The starting design is a 119-residue nanobody that lies against the helices of its target, a four helix bundle protein from Deltaproteobacteria bacterium RBG_16_71_12. Every structure here is computed, and every verdict on binding comes from a prediction about the interface, not a measurement.

Target sequence: MHHDDTRIYTKSLDLLSLCGDVIERMPPAYAFLSDQLRRASSSVTLNFSEGCGRTSKADRARFFMMARGSAKEVAAILDVGHRFRIVRDDERERGRDLCDHLAAMLYRFH

Starting nanobody: QVQLVESGGGLVQAGGSLRLSCAASGSISSISVFGWYRQAPGKQRELVATIHSPGSTNYADSVKGRFTISRDNAKNTVYLQMNSLKPEDTAVYYCRHIALERFGLYLYWGQGTQVTVSS

Co-folded model of the target and the binder:
Amino acid sequence: MHHDDTRIYTKSLDLLSLCGDVIERMPPAYAFLSDQLRRASSSVTLNFSEGCGRTSKADRARFFMMARGSAKEVAAILDVGHRFRIVRDDERERGRDLCDHLAAMLYRFH
Amino acid sequence: QVQLVESGGGLVQAGGSLRLSCAASGSISSISVFGWYRQAPGKQRELVATIHSPGSTNYADSVKGRFTISRDNAKNTVYLQMNSLKPEDTAVYYCRHIALERFGLYLYWGQGTQVTVSS
């Protein structure tokens, strides 16, 4: 697998690690939110990796933009979880920072 | 399924060193994160270090320069080399694996290994 930008891939795995910790602490009553977080956080890494494997400029751009959309979705989920007081202040702040950097980098690379 | 078995914990004097091992068995995803967490008595579990493919690492500020995480892909084993140990490093150390698979995100923990640093 060729990851021309190791920084984006690494940040997506940092985000995945943070989201994993958040998911495990979510009460069962919030399964709807933890399920969405699992899907969105996974999609960042998966869509980026898929784009890296494509040779067509249009295909690469499409997958990188899907990864960016997933990063924005993760940020929104963390905001919702924070409003419900099931995501800690530090988790929301770090998660938003990672998502913002990922979204900016993916936009530049599409 | 993945099983994680930690080893290498024990009693050590301040300033000493220990090397923790985490042997991972089962089907290991190519997109994965390994890490070490620790939990001191009465405290919440905290991140110590992570290692990603292709080998990028992150460390908690409290252990930077003293601890080193590494991985042997042939043995599916992750290591934590702990140098210049302090009493405040006393905790149960847990290996963690996050696997991104075709059918979802899977989260794994080892059973933990006790590290005790005496003054």
């Amino acid at each position: 697998m060729h990851h021309d930008d190791t920084r984006i891939y690494t940040k997506s795995l940092d985000l995945l690690s943070l989201c994993g910790d958040v998911i495990e602490r979510m009460p069962p009553a919030y399964a709807f939110l933890s399920d969405q977080l699992r899907r969105a956080s996974s999609s960042v890494t998966l869509n980026f990796s898929e784009g890296c494997g494509r040779t067509s400029k249009a295909d690469r751009a499409r997958f990188f933009m899907m990864a960016r959309g997933s990063a924005k979705e993760v940020a929104a989920i963390l905001d919702v979880g924070h409003r419900f007081r099931i995501v800690r202040d530090d988790e929301r702040e770090r998660g938003r920072d990672l998502c913002d950097h990922l979204a900016a980098m993916l936009y530049r690379f599409h | 399924q993945v099983q994680l078995v930690e080893s290498g914990g024990g009693l050590v004097q301040a300033g000493g060193s220990l090397r923790l091992s985490c042997a991972a068995s089962g089907s290991i995803s190519s997109i994965s994160v390994f890490g070490w967490y620790r939990q001191a008595p009465g405290k919440q579990r905290e991140l110590v270090a992570t290692i990603h493919s292709p080998g990028s690492t992150n460390y908690a500020d409290s252990v930077k320069g003293r601890f080193t995480i590494s991985r042997d892909n042939a043995k599916n084993t992750v290591y934590l080399q702990m140098n210049s140990l302090k009493p405040e490093d006393t905790a149960v150390y847990y290996c963690r694996h996050i696997a991104l698979e075709r059918f979802g995100l899977y989260l794994y923990w080892g059973q933990g290994t006790q590290v005790t640093v005496s003054s």

Residues are numbered sequentially along each chain, without an antibody numbering scheme. In the binder's CDR3, Leu100 rests on the target's Leu16, Ser42, Thr45 and Leu46, while Arg96 forms salt bridges with the target's Asp21 and Glu24. From CDR2, His52 and Asn58 hydrogen bond to the target's Asp14, and CDR1's Val33 leans on the target's Leu13. Framework residues Tyr37, Gln44 and Trp109 add hydrogen bonds.

Each candidate carries substitutions in the template, the best binder so far, and is compared with it.

Problem: Is asparagine 58 to histidine (CDR2), with leucine 105 to tyrosine (CDR3), an upgrade for binding?

Solution: No, it is predicted to be a sideways move, so the template stays. Position 58 loses its hydrogen bond to the target's Asp14. Tyr105 adds packing on the target's Ile23 and Arg38 and hydrogen bonds to the backbone of Leu16 and Gly20. Loss and gain may cancel.

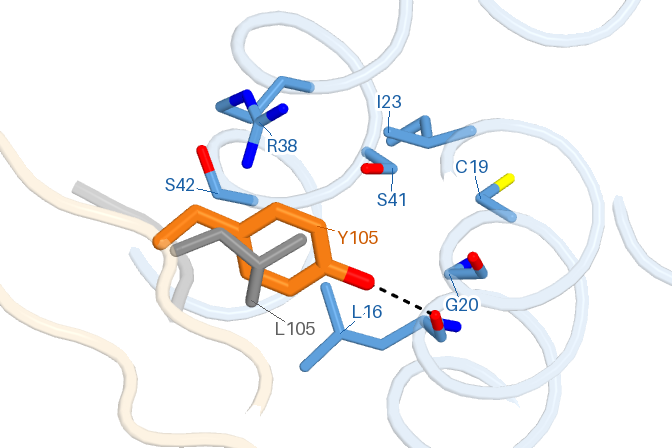
Leucine 105 to tyrosine near the target's Leu16, Gly20, Ile23 and Arg38, with the old side chain gray, the new one orange and target residues blue. Here and below, any dashes link polar atoms that lie close in one sampled model; the text follows the consensus of the predictions, so the two can differ.

Problem: After histidine 52 to arginine (CDR2) and leucine 100 to methionine (CDR3), how well does the nanobody bind?

Solution: Less well than before, by prediction. Both original residues make interface contacts, but the candidate cannot be placed reliably on the target, so no new contacts can explain the drop.

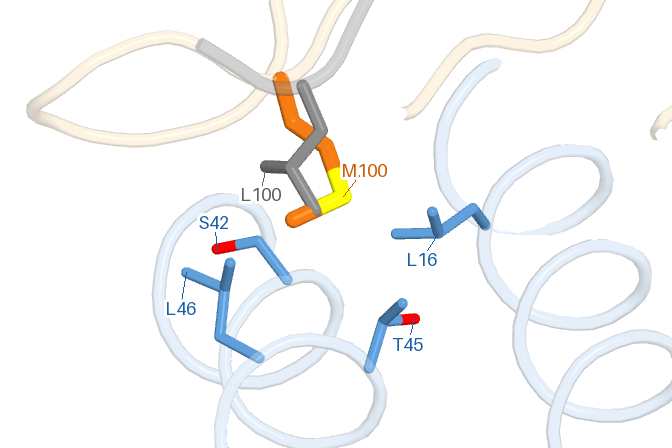
Leucine 100 to methionine, with the target's Leu16, Ser42, Thr45 and Leu46.

Problem: Is serine 56 to alanine (CDR2), with leucine 100 to isoleucine, a gain, a loss or neutral?

Solution: A predicted gain, and this becomes the template. Ala56 only grazes the target's Thr10, as serine did, and Ile100 keeps leucine's partners. Binder Leu105 gains a backbone-to-backbone hydrogen bond with the target's Arg38, while binder Arg96 loses its salt bridge to Glu24. Isoleucine's branching may seat the loop better, though neither substitution is tested alone.

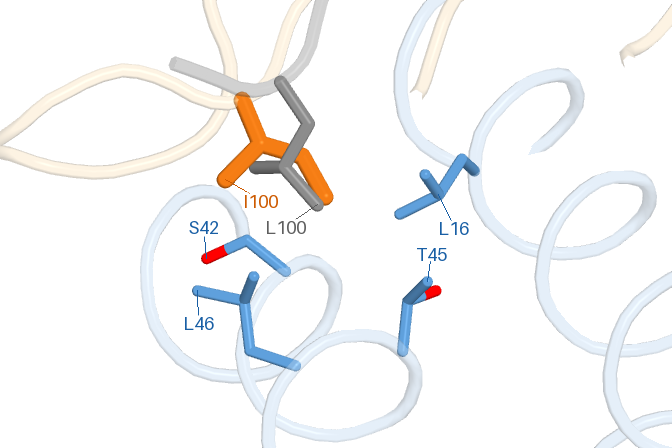
Leucine 100 to isoleucine among the target's Leu16, Ser42, Thr45 and Leu46.

Problem: Is alanine 56 to leucine, with glycine 104 to glutamate (CDR3), harmful or helpful to the complex?

Solution: Very harmful, in the prediction. Leu56 reaches the target's Thr6, but Glu104 finds no lasting partner, even though glycine lay near the target's positively charged Arg38. Binder Leu105 loses its new backbone bond, suggesting a displaced loop.

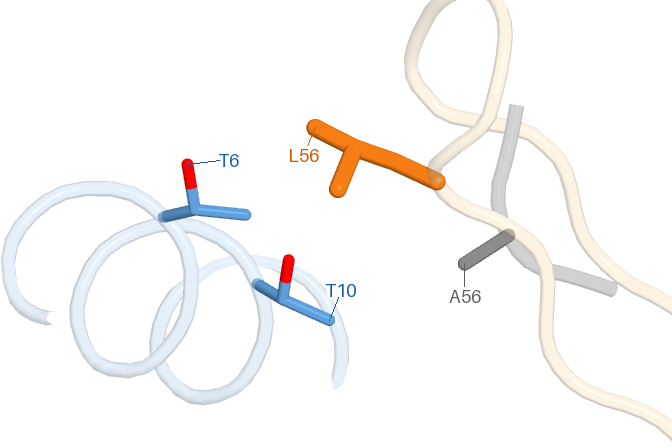
Alanine 56 to leucine beside the target's Thr6 and Thr10.

Problem: Does histidine 52 to phenylalanine, with proline 54 to asparagine (CDR2), upgrade the template?

Solution: No, the computed result is about level, and the template stands. Phe52 spreads over the target's Thr10, Leu13 and Asp14 but cannot supply histidine's hydrogen bond to Asp14. Asn54 and neighboring Ser53 gain hydrogen bonds to the target's Thr10 and Tyr9, respectively, perhaps compensating.

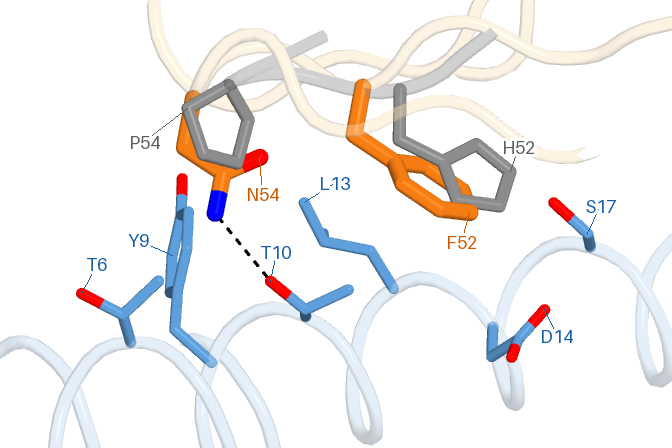
Histidine 52 to phenylalanine and proline 54 to asparagine along the target's Tyr9, Thr10, Leu13 and Asp14.

Problem: How does binding fare after alanine 56 to leucine and leucine 107 to glycine (CDR3)?

Solution: It is expected to be far weaker. Leu56 again meets the target's Thr6, while Gly107 gives up leucine's packing on the target's Gly20. A glycine leaves an open spot on a helix, which a hydrophobic side chain can cover. Uncovering it may be costly, though Leu56 is also suspect.

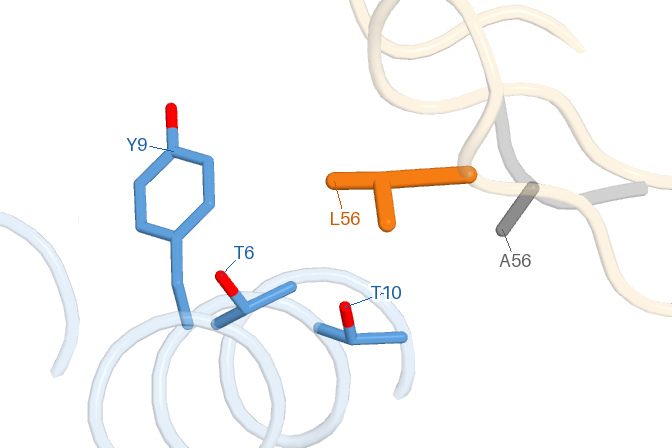
Alanine 56 to leucine near the target's Thr6, Tyr9 and Thr10.

Problem: Label valine 33 to isoleucine (CDR1), glycine 104 to proline and leucine 105 to phenylalanine, together, as gain, loss or neutral.

Solution: A large predicted loss. Ile33 extends to the target's Leu16, Pro104 meets its Arg38, and Phe105 reaches its Gly20 and Ile23. However, the backbone-to-backbone bond with Arg38 disappears, and binder Ile100 leaves the target's Ser42. Rigid proline may distort the loop.

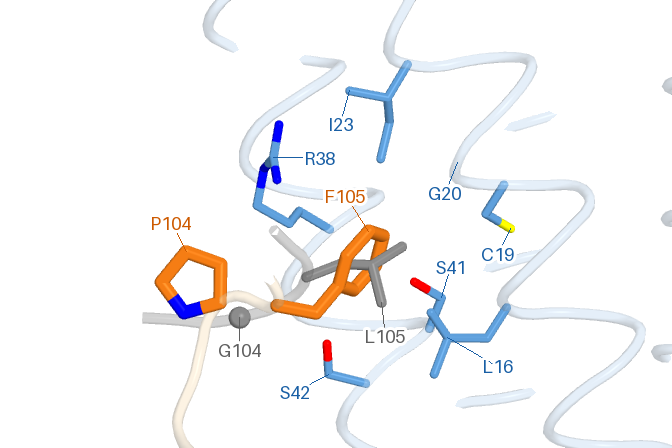
Leucine 105 to phenylalanine and glycine 104 to proline by the target's Leu16, Ile23 and Arg38.

Problem: Do threonine 50 to isoleucine (CDR2) and histidine 52 to tyrosine help or harm?

Solution: They are predicted to harm. Ile50, like threonine, only brushes the target's Ser17. Tyr52 keeps a hydrogen bond to the target's Asp14 and widens its packing from Leu13 to Thr10 and Asp14. These contacts do not account for the decline.

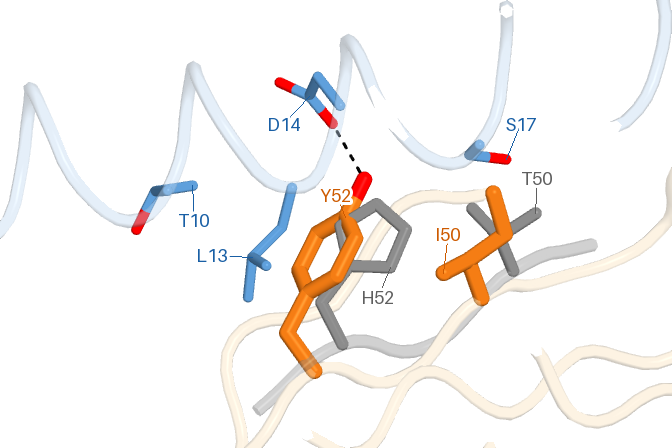
Histidine 52 to tyrosine and threonine 50 to isoleucine facing the target's Thr10, Leu13, Asp14 and Ser17.

Problem: Is the combination of valine 33 to threonine, histidine 52 to phenylalanine and leucine 107 to threonine an upgrade?

Solution: No, it is a steep predicted downgrade. Thr33 still meets the target's Leu13, but brings a hydroxyl to a hydrophobic partner. Phe52 drops the bond to the target's Asp14, short Thr107 scarcely reaches its Gly20, and binder Tyr37 loses its bond to Asp21. The damage may be cumulative.

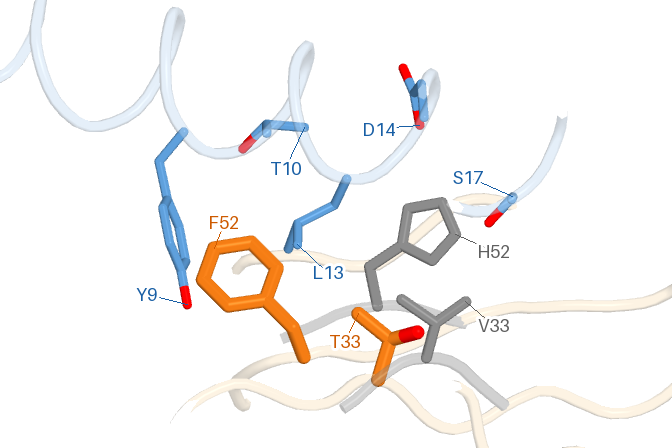
Histidine 52 to phenylalanine and valine 33 to threonine near the target's Tyr9, Leu13 and Asp14.

Problem: With serine 53 to aspartate (CDR2) and isoleucine 100 to glutamate, how well does the candidate bind?

Solution: Far less well, according to the prediction. Asp53 remains marginal, while Glu100 keeps the target's Ser42 and Leu46 but loses Leu16 and Thr45. A carboxylate is costly to pull from water into a leucine-lined patch, making Glu100 the likelier cause.

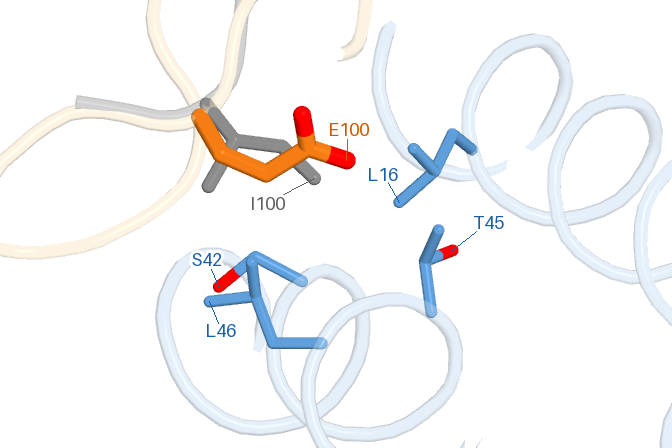
Isoleucine 100 to glutamate among the target's Leu16, Ser42, Thr45 and Leu46.

Problem: Gain, loss or neutral: valine 33 to isoleucine, phenylalanine 103 to tyrosine (CDR3) and leucine 107 to tyrosine?

Solution: A large computed loss. All three side chains grow, and no dependable binding arrangement emerges. Crowding is possible where Val33 and Leu107 already met the target's Leu13 and Gly20, but there are no contacts to confirm it.

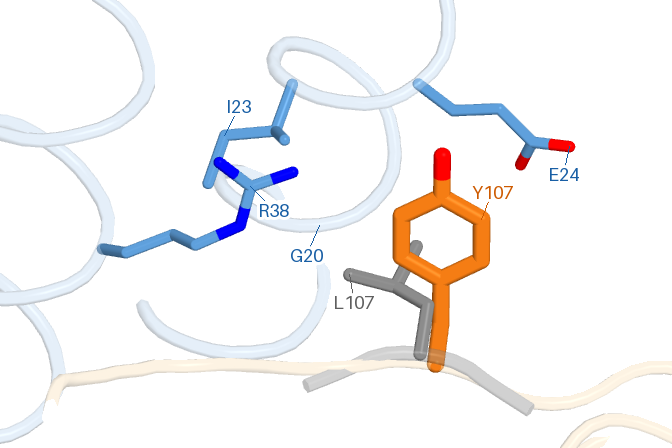
Leucine 107 to tyrosine, with the target's Gly20, Ile23 and Glu24.

Problem: Is serine 53 to arginine, with glycine 104 to alanine, harmful or helpful?

Solution: Harmful, as modelled. Arg53 reaches beyond serine, forming a salt bridge with the target's Asp5 and a hydrogen bond to the Asp4 backbone. Ala104 merely skims the target's Ser42. The contacts look favorable and leave the loss unexplained.

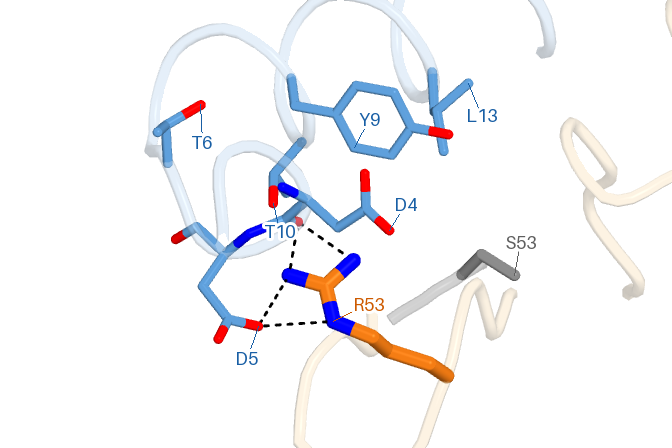
Serine 53 to arginine near the target's Asp4, Asp5 and Tyr9.

Problem: Is serine 53 to arginine, paired with isoleucine 100 to valine, an upgrade?

Solution: No, a downgrade is predicted. This time Arg53 hydrogen bonds to the target's Thr10. The smaller Val100 loses the target's Thr45, and binder Leu105 loses its backbone-to-backbone bond with Arg38. Valine may underfill the patch, though Arg53 could share the blame.

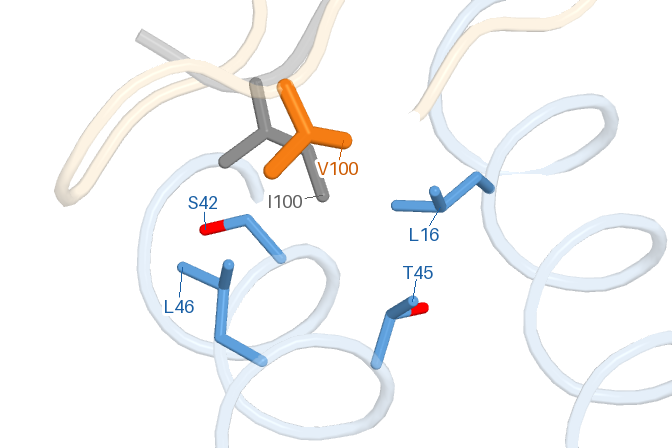
Isoleucine 100 to valine among the target's Leu16, Ser42, Thr45 and Leu46.

Problem: After phenylalanine 103 to glycine and glycine 104 to arginine, how well does the nanobody bind?

Solution: Better than before, by prediction, and this is the new template. Phe103 hardly touched the target's Arg39, whereas Gly103 hydrogen bonds through its backbone to the target's Ser42. Arg104 forms a salt bridge with the target's Asp35 and lies against Arg38 and Arg39 despite their like charge. Moving the glycine may let the loop settle closer.

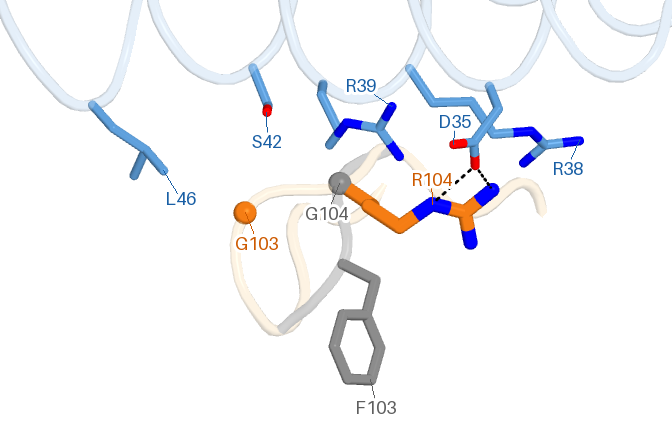
Glycine 104 to arginine and phenylalanine 103 to glycine beside the target's Asp35, Arg38, Arg39 and Ser42.

Problem: Classify isoleucine 31 to histidine (CDR1), with proline 54 to asparagine, as gain, loss or neutral.

Solution: A predicted gain, which is carried forward. Ile31 had no lasting contact, but His31 packs against the target's His3, Tyr9 and Thr45 and hydrogen bonds to Tyr9. Asn54 bonds to the target's Thr10 and Asp4 backbone, and binder Ser53 again bonds to Tyr9. Polar side chains seem to suit this hydroxyl-bearing edge.

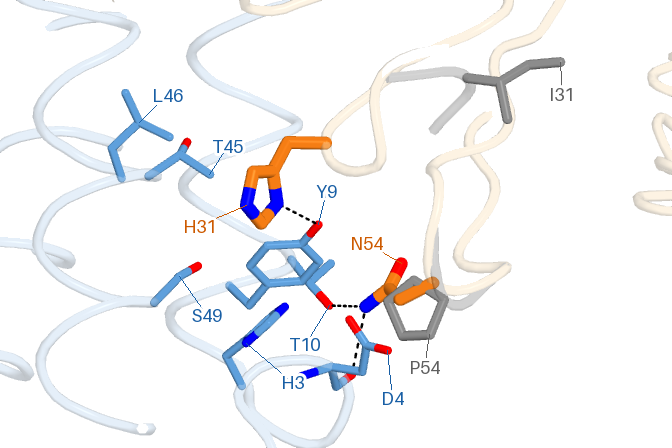
Isoleucine 31 to histidine and proline 54 to asparagine near the target's His3, Tyr9, Thr10 and Thr45, with the old binder overlaid on the new pose.

Problem: Are histidine 52 to phenylalanine and asparagine 58 to leucine harmful or helpful?

Solution: They are predicted to be very harmful. Both hydrogen bonds to the target's Asp14 vanish and the nanobody sits differently, with Phe52 on the target's Tyr9, Ser49 and Cys52 and Leu58 on its Asp5 and Tyr9. Earlier candidates could lose either bond and stay level, so losing both may remove an anchor.

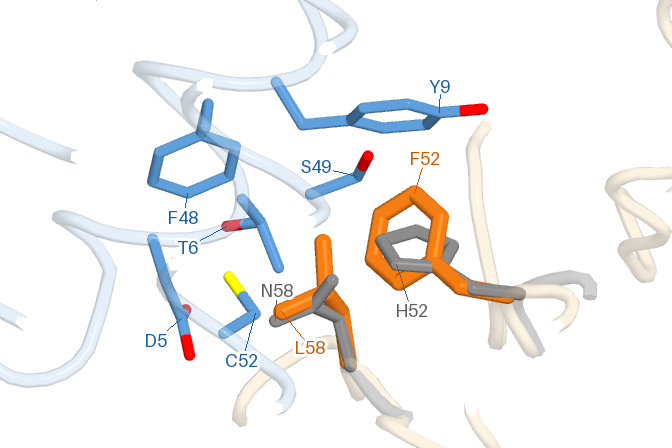
Histidine 52 to phenylalanine and asparagine 58 to leucine near the target's Asp5, Tyr9, Ser49 and Cys52, with the old binder overlaid on the new pose.

Problem: Is arginine 104 to methionine, with tyrosine 106 to alanine (CDR3), an upgrade?

Solution: No, it is a predicted sideways move and is not kept. Met104 lies along the target's Arg38 and Arg39, shedding both the Asp35 salt bridge and the repulsion. Position 106 stays peripheral. Length may matter more than positive charge at 104.

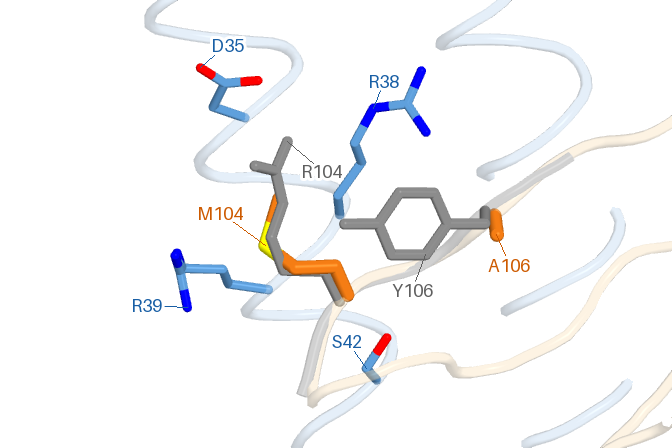
Arginine 104 to methionine and tyrosine 106 to alanine by the target's Asp35, Arg38 and Arg39.

Problem: After serine 30 to arginine and serine 32 to tyrosine (both CDR1), plus leucine 105 to serine, how well does the candidate bind?

Solution: It is expected to bind better, and it becomes the template. Arg30 and Tyr32 only graze the target, as the serines did. Ser105 surrenders packing on the target's Leu16, Cys19 and Arg38, but keeps the backbone bonds to Arg38 and adds one to Ser42. Backbone placement may count for more than bulk here, though the three substitutions cannot be separated.

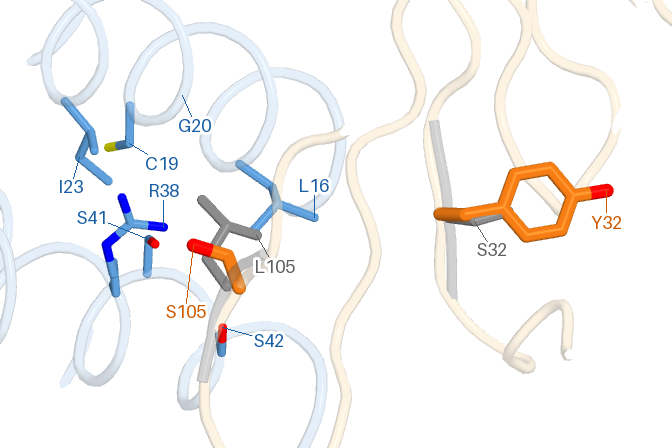
Leucine 105 to serine and serine 32 to tyrosine, with the target's Leu16, Arg38 and Ser42.

This last template is the best overall, with a confidently modelled interface and far better predicted binding than the start. It carries Arg30, His31, Tyr32, Asn54, Ala56, Ile100, Gly103, Arg104 and Ser105.

Final nanobody: QVQLVESGGGLVQAGGSLRLSCAASGSISRHYVFGWYRQAPGKQRELVATIHSNGATNYADSVKGRFTISRDNAKNTVYLQMNSLKPEDTAVYYCRHIAIERGRSYLYWGQGTQVTVSS

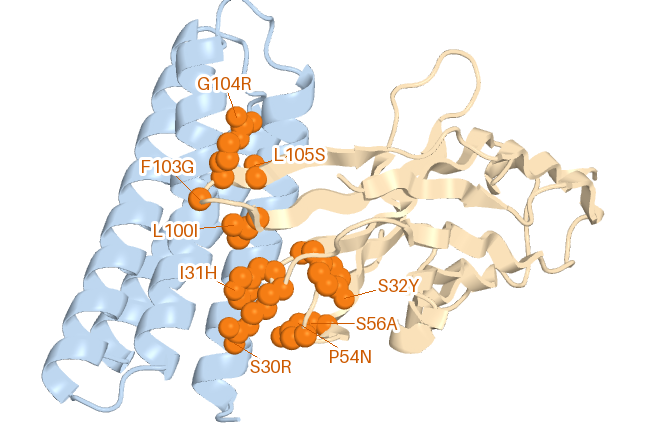
The final complex, with the target pale blue, the binder pale orange and side chains that differ from the start as orange spheres.

For this target, the predictions favor medium-sized hydrophobic side chains at the center: binder Ile100 in the patch formed by the target's Leu16, Ser42, Thr45 and Leu46, Ile98 on its Leu16, Val33 on its Leu13 and Leu107 over its Gly20. Around these they favor polar partners: binder His52 and Asn58 for the target's Asp14, Tyr37 and Arg96 for its Asp21, Trp109 for its Glu24, and His31, Ser53 and Asn54 for its Tyr9 and Thr10. Near the target's Arg38 and Ser42, they favor a loop that bonds through its backbone, with glycine at 103, a long arginine or methionine at 104 and serine at 105.

They disfavor stripping Asp14 of both partners, burying a charge at binder position 100, replacing Val33 or Leu107, and placing leucine at 56, a charge at 53, or glutamate or proline at 104. Since every candidate combines substitutions, these preferences remain inferences.